The target was the hemerythrin domain-containing protein from Glacieibacterium frigidum.

Target sequence: MLKEDHRAVAALFKEFKDATPARQLAIARETSAMLKVHTRIEEEIFYPEIKARIEDDMVNEAVVEHASAKDLILQIDAMTGKEELFTASVTVLSELIDHHVREEEAEMFRQAKASGTDLDALGERMEARKAELEADKAFLTTGWLTPPKPR

Starting minibinder sequence: DDDEEEELEEAFKVFMVLMNLMTNFAKQQIEELKKEGKLDQARLVVRYVFRKFRPLIKKYHKKFRKLYNNDGEFRELFEEFVEFLESLKEEVR

In silico complex, binder last:
Amino acid sequence: MLKEDHRAVAALFKEFKDATPARQLAIARETSAMLKVHTRIEEEIFYPEIKARIEDDMVNEAVVEHASAKDLILQIDAMTGKEELFTASVTVLSELIDHHVREEEAEMFRQAKASGTDLDALGERMEARKAELEADKAFLTTGWLTPPKPR
Amino acid sequence: DDDEEEELEEAFKVFMVLMNLMTNFAKQQIEELKKEGKLDQARLVVRYVFRKFRPLIKKYHKKFRKLYNNDGEFRELFEEFVEFLESLKEEVR
């Protein structure tokens, strides 16, 4: 699931470079929704499950990377696509996400797998949560402006 | 030439977005963490600012070098950002 989300977002960012202005805005909205779902699942389910089983600072570092990306996503969400900095903002977001994904797939996922974590059970939980979030229109439009549900 | 000018103009905008993002994010996060006595976490934020900036600098280095040499506005912004990065390192020592 997580790697599939990474590939889908990367493909949209690649298309963005040569897209029409209307398609560029559609890509920005689609990637925003995908990243909101993806980061929520990682922070609610994946990171808490693996935190004690991998190197101390990996999850903390990933959460910092999420926070910077969230700030930029919110800025892009406020844009109409006609702003002078719109294209550059999406470009920077794509670079931040690419770097984040490479670190997760190269280090974090490998350590989680080696730790004996039940990845099948974890994957089932994440898929169920993904379906819930993708059906939640309020979350997809406001995202992190709404406080996370307490656990 | 026209394509090159468009590429350099876009690179300038990418730098502005990156600079503003890193400056605002780092200042906000570091200030909050220091008030809470979490200097070790503030150091993580500084490390991330440098790690995020370095790959983009490498990817755009030829364009940023041309801009630095030929565009005074870019040069001023770039130098301000370098000063900011140095001040971050001092804040978390």
């Amino acid at each position: 699931m997580l790697k599939e989300d990474h590939r889908a977002v990367a493909a949209l960012f690649k298309e963005f470079k040569d897209a029409t202005p209307a398609r560029q805005l559609a890509i920005a909205r689609e990637t925003s929704a995908m990243l909101k779902v993806h980061t929520r699942i990682e922070e609610e389910i994946f990171y808490p499950e693996i935190k004690a089983r991998i190197e101390d600072d990996m999850v903390n570092e990933a959460v910092v990377e999420h926070a910077s990306a969230k700030d930029l996503i919110l800025q892009i969400d406020a844009m109409t696509g006609k702003e002078e900095l719109f294209t550059a903002s999406v470009t920077v977001l794509s670079e931040l996400i690419d770097h984040h994904v490479r670190e997760e797939e190269a280090e974090m996922f490998r350590q989680a797998k080696a730790s004996g974590t039940d990845l099948d059970a974890l994957g089932e939980r994440m898929e169920a949560r993904k379906a819930e979030l993708e059906a939640d229109k309020a979350f997809l439009t406001t995202g992190w402006l709404t406080p996370p549900k307490p656990r | 030439d026209d394509d090159e000018e468009e590429e350099l103009e876009e690179a300038f905008k990418v730098f502005m977005v990156l600079m503003n993002l890193m400056t605002n994010f780092a200042k906000q996060q570091i200030e909050e963490l220091k008030k809470e006595g979490k200097l070790d976490q503030a150091r993580l934020v500084v490390r991330y600012v440098f790690r995020k900036f370095r790959p983009l600098i490498k990817k755009y280095h030829k364009k940023f070098r041309k801009l630095y040499n030929n565009d005074g506005e870019f040069r001023e912004l770039f130098e301000e950002f370098v000063e900011f990065l140095e001040s971050l390192k001092e804040e978390v020592r």

Nothing here was measured at the bench: all structures and outcomes are computational predictions.

The first variant carried K13F and V14T in helix 1 of the binder, where K13 had rested against target E84 and L85, and V14 against target A88 and T91. Predicted affinity was lower than that of the starting design, which remained the parent. F13 kept the lysine's partners, but T14 only grazed target A88 and V92, and binder E10 lost its hydrogen bond to the A88 backbone. Threonine's hydroxyl may have suited this nonpolar spot poorly, although neither mutation was tested alone.

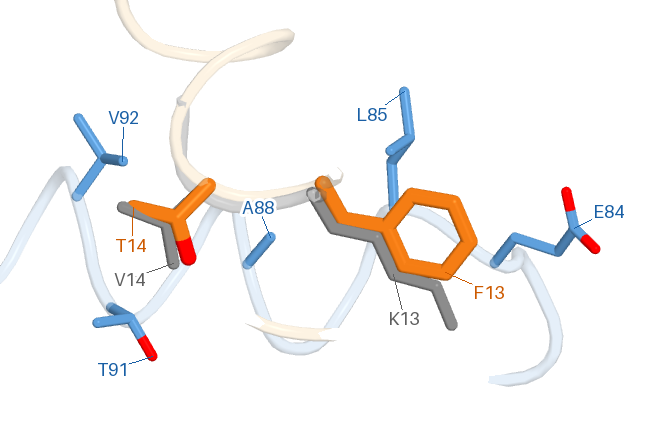
K13F and V14T beside target E84, L85, A88, T91 and V92, with old side chains in gray, new ones in orange and target residues in blue. Here and below, any dashes link polar atoms that lie close in one sampled model; only those that persist from model to model count as bonds in the text.

E10L and V14I replaced the binder glutamate that bonded to the backbone of target A88 and the valine that touched target A88 and T91. This variant matched the parent in silico and was not kept. L10 traded the hydrogen bond for packing against A88, while I14 extended its reach to target V92. Position 14 apparently had room for a slightly larger hydrophobic side chain.

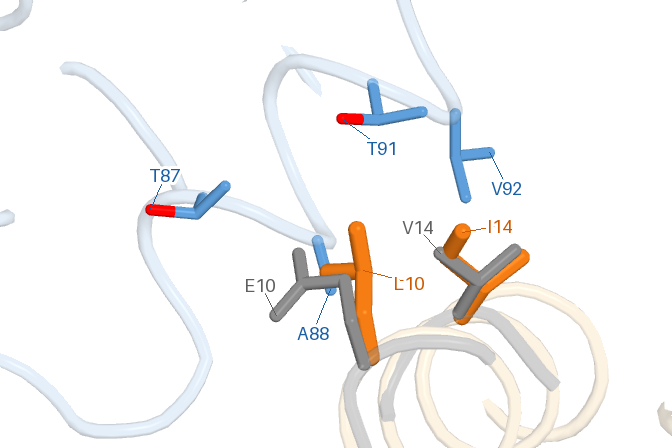
V14I and E10L with target T87, A88, T91 and V92.

In binder helix 2, Y48N was paired with K52I. Y48 had lain against target V64 and E65, while K52 had formed a salt bridge with E65, packed against target L96, and hydrogen-bonded to the L96 backbone and target H99. Predicted affinity was about the same, so the parent stayed. N48 preserved the packing and added a hydrogen bond to target S68, whereas I52 touched only L96. Either the lysine's polar contacts were worth little or the new bond offset their loss.

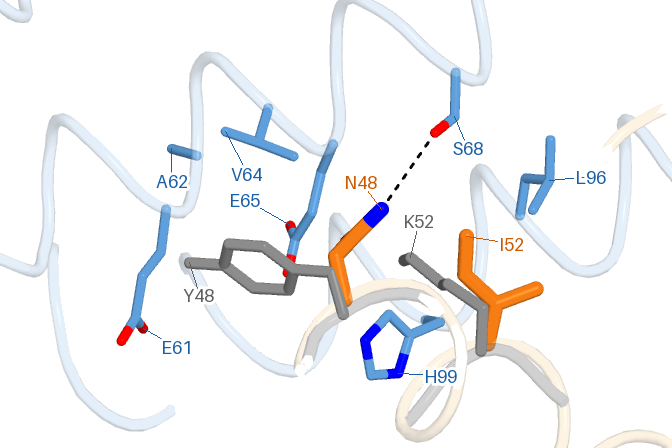
Y48N and K52I near target V64, E65, S68, L96 and H99.

R47H and L56M altered a binder arginine that had paired with target E61 and a leucine that had leaned on target E95. The variant performed much like the parent in silico and was set aside. M56 still met E95, but H47 made no lasting contact with the target. The arginine's salt bridge therefore seemed dispensable, as ion pairs often are when water competes for the charges.

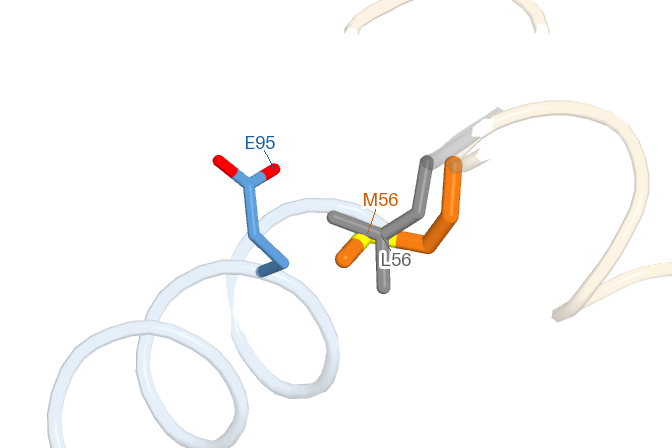
L56M next to target E95.

V17D and L21Y changed the middle of binder helix 1. V17 had been nestled among target L85, A88, S89 and V92, and L21 had lain against target D71 and L72. Predicted affinity was far lower, and the mutations were dropped. The variant could not be placed reliably on the target, so its contacts were unknown. Burying an aspartate's charge among mostly nonpolar residues would be costly, and tyrosine may have been too bulky for its site; either or both could have been responsible.

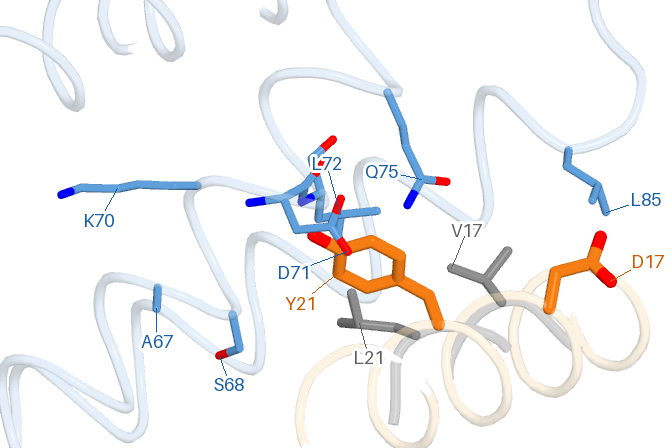
L21Y and V17D overlaid on the parent's pose, with target S68, D71, L72, Q75 and L85.

Another variant combined E10V with K13H, at the binder positions that had bonded to the target's A88 backbone and touched its E84 and L85. It underperformed in silico and was discarded. V10 had no stable partner, while H13 kept the packing and added hydrogen bonds to E84. Farther along, binder F53 and L56 gained packing, but V14 lost target T91 and binder K52 lost its hydrogen bonds to target L96 and H99. These wider changes may have outweighed the local gain.

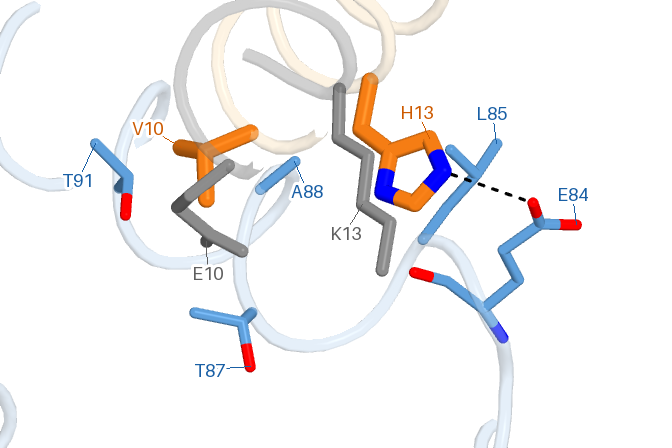
K13H and E10V with target E84, L85, T87, A88 and T91.

L21V shortened the binder leucine facing target D71 and L72, and K52R replaced the lysine engaged with target E65, L96 and H99. With predicted affinity essentially unchanged, the parent was retained. V21 reached only L72, and R52 maintained the E65 salt bridge and the H99 hydrogen bond. A smaller aliphatic residue seemed adequate at position 21, perhaps because the nonpolar contact with L72 survived.

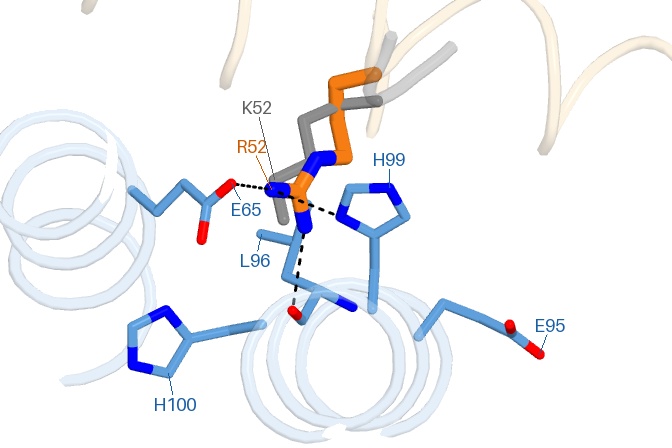
K52R among target E65, E95, L96, H99 and H100.

R51K came with E83Q. Binder R51 had formed salt bridges with target E61 and E103, whereas E83, in binder helix 3, had no regular contact with the target. The pair ran level with the parent in silico and was not adopted. K51 kept the salt bridges and also lay against target H99, while Q83 stayed unengaged. Lysine probably stood in for arginine because it offered the same charge on a similarly long chain.

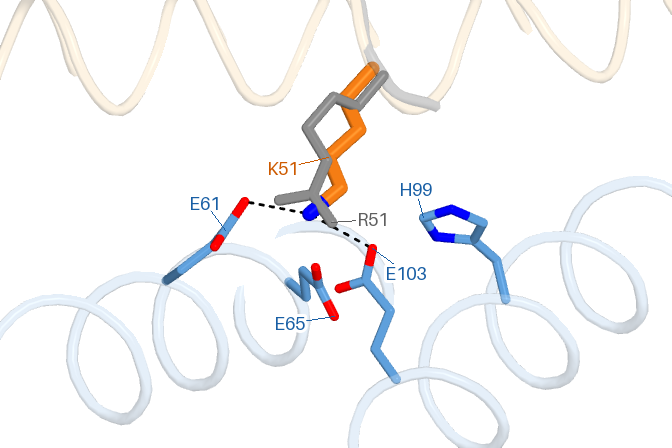
R51K with target E61, E65, H99 and E103.

E7R and M19R placed arginines at two sites in binder helix 1 that had not consistently touched the target. Predicted affinity hardly moved, and neither was carried forward. The arginines found no partners, suggesting that extra positive charge did little when it lay outside the contact surface.

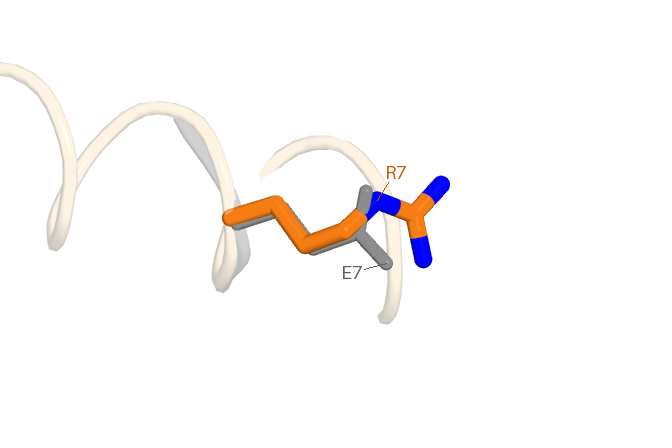
E7R on the binder, with no target residue near enough to be drawn.

L21M and R51G replaced the binder leucine against target D71 and L72 and the arginine paired with target E61 and E103. The variant underperformed the parent in silico and was rejected. M21 touched target L72, V92 and L96, but G51 made no stable contact, and binder E10 lost its hydrogen bond. Glycine removes the side chain and tends to destabilize helices, making it a plausible cause, though methionine could also have contributed.

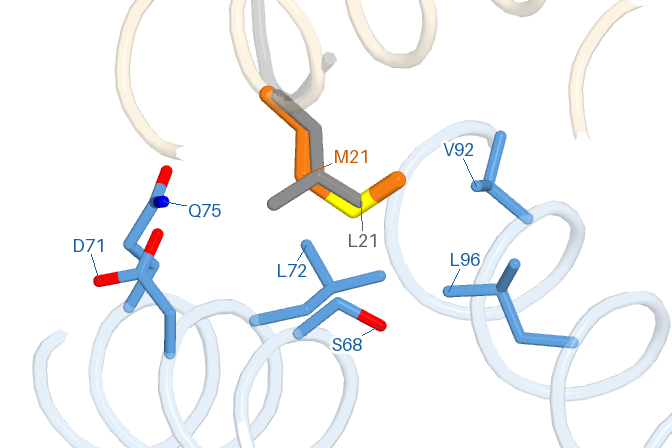
L21M among target D71, L72, Q75, V92 and L96.

E10D shortened the binder side chain that reached the backbone of target A88, while F25Q replaced a ring lying across target V64, A67 and S68. Predicted affinity was similar to the parent's, and the parent stood. D10 lost contact, and Q25 merely brushed V64 and S68. The binder shifted, bringing its N24 into a hydrogen bond with target D71 and its F53 against target L96. Those new contacts may have compensated for the lost ones.

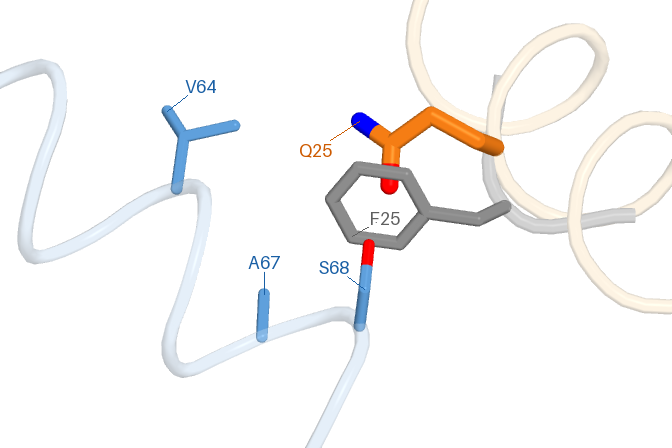
F25Q beside target V64, A67 and S68.

E9K and P55L involved binder residues with little part in the interface: E9 had no consistent partner, and P55, in helix 2, only skimmed target H99. This variant outperformed the parent in silico and became the new parent. K9 remained unengaged, but L55 settled against H99, while binder K52 lost its contacts with target E65 and its bond to the target's L96 backbone. Leucine probably helped by covering the histidine and removing a proline from a helix, although its effect was not separated from that of E9K.

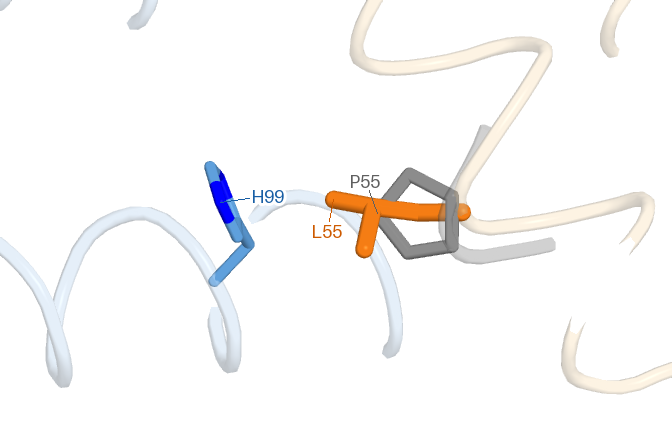
P55L next to target H99.

On this background, E6K was combined with K13E. Binder E6 had made no persistent contact, and K13 had rested on target E84 and L85. There was no appreciable change in predicted affinity, and the pair was left behind. K6 found no partner, and E13 kept L85 but brought its negative charge close to E84. Any repulsion was apparently mild, or was offset by a new contact between binder V14 and target V92.

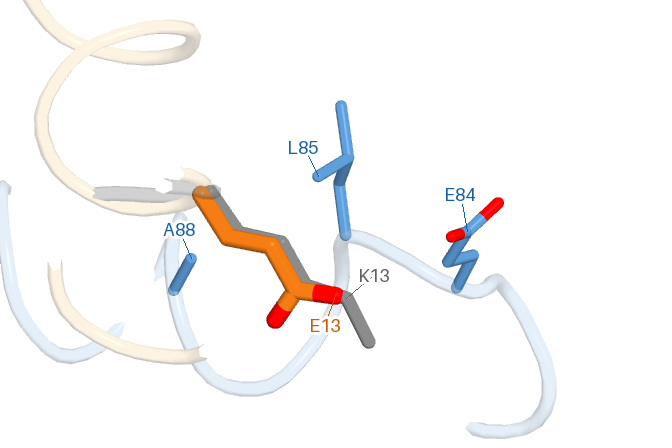
K13E with target E84, L85 and A88.

V14T appeared again, now with Y60L. Binder V14 had sat against target A88 and T91, while Y60 had only a glancing contact with T91. Predicted affinity was lower, so the parent was kept. T14 again made only faint contact with target A88 and V92, L60 had no stable partner, and binder E10 and L18 lost their holds on A88 and V92, respectively. Seeing similar loosening in both V14T variants strengthened the inference that position 14 needed a nonpolar side chain.

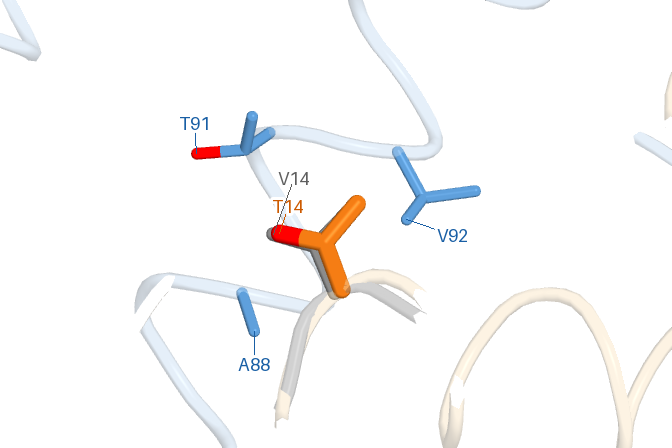
V14T beside target A88, T91 and V92.

E10P and R51L were tried together. In the current parent, binder E10 touched target T87 and bonded to the A88 backbone, while R51 formed salt bridges with target E65 and E103 and lay against target H99. The variant was on a par with the parent in silico and was not retained. P10 lost contact, and L51 kept only H99. Set beside the lysine and glycine variants, this suggested that a substantial, helix-friendly side chain mattered more at position 51 than charge.

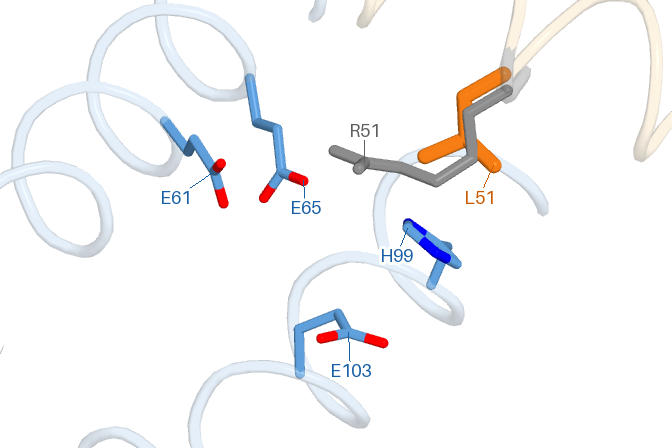
R51L with target E61, E65, H99 and E103.

L44R and K52E both altered charge on binder helix 2. L44 had touched target D57 and N60, while K52 had packed against target L96 and H99 and hydrogen-bonded to the latter. Predicted affinity was higher, and both mutations passed into the parent. R44 formed a salt bridge with D57 and lay along target N60 and E61, and binder Q41 gained a hydrogen bond to the N60 backbone. E52 kept the lysine's contacts despite the reversed charge. Arginine's match to the acidic patch was a likely explanation, but the two mutations were not tested separately.

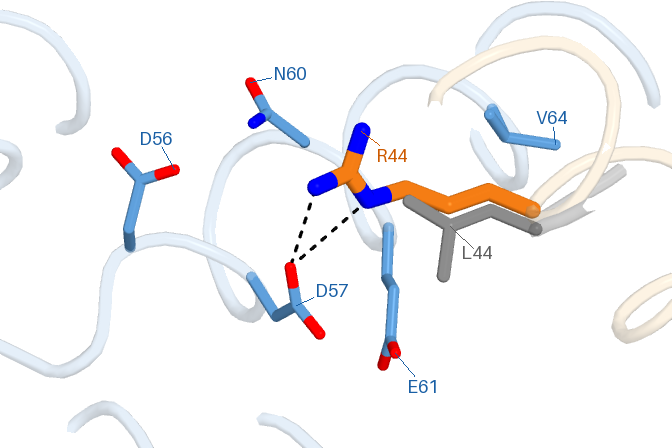
L44R near target D56, D57, N60, E61 and V64.

K13Q and K35A removed two binder lysines, the first lying against target E84 and L85 and the second lacking a regular partner. The variant was comparable to the parent in silico and did not replace it. Q13 touched only L85, and A35 remained unengaged. Salt bridges appeared from binder E36 to target K149 and from binder R47 to target D57, while binder E10 lost its hydrogen bond, so gains and losses may have cancelled.

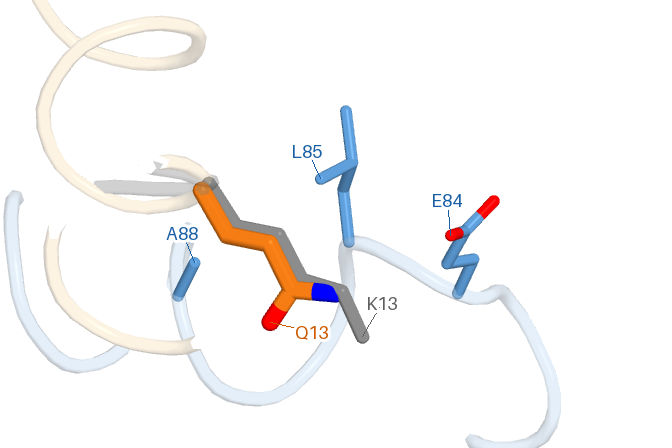
K13Q beside target E84, L85 and A88.

The best design overall carried E9K, L44R, K52E and P55L. Its predicted affinity was far higher than that of the starting design, and its interface was modelled with confidence.

Final sequence: DDDEEEELKEAFKVFMVLMNLMTNFAKQQIEELKKEGKLDQARRVVRYVFREFRLLIKKYHKKFRKLYNNDGEFRELFEEFVEFLESLKEEVR

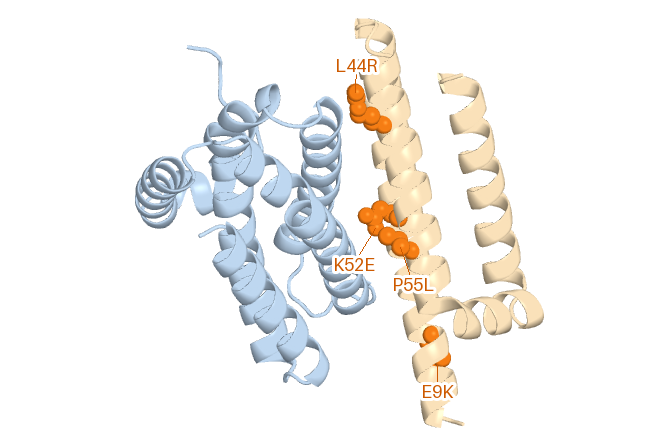
The whole final complex, with the target in pale blue, the binder in pale orange and side chains that differ from the start as orange spheres.

The predictions favored a hydrophobic stripe on binder helix 1, with V14, V17, L18 and L21 covering target L72, L85, A88, T91 and V92. Modest aliphatic side chains suited it: valine or isoleucine at 14, valine at 17, and leucine or valine at 21. Binder F25 and Y48 covered the area around target V64 and S68, but tolerated polar replacements when other contacts formed. On binder helix 2, the favored combination put arginine at 44 beside target D57 and E61, with glutamate at 52 and leucine at 55 against target H99. Position 52 accepted varied chemistry, and the polar contacts of binder E10, R47 and R51 appeared replaceable.

Because mutations came in pairs, the features to avoid remained inferences. The predictions most strongly disfavored a charge at binder position 17 combined with a bulky ring at 21. They also went against variants with threonine at 14, an aromatic ring at 13, or glycine at 51 alongside methionine at 21. Overall, they favored keeping the nonpolar stripe intact, packing against target H99 with helix-forming residues, and offering positive charge to the acidic patch at target D57.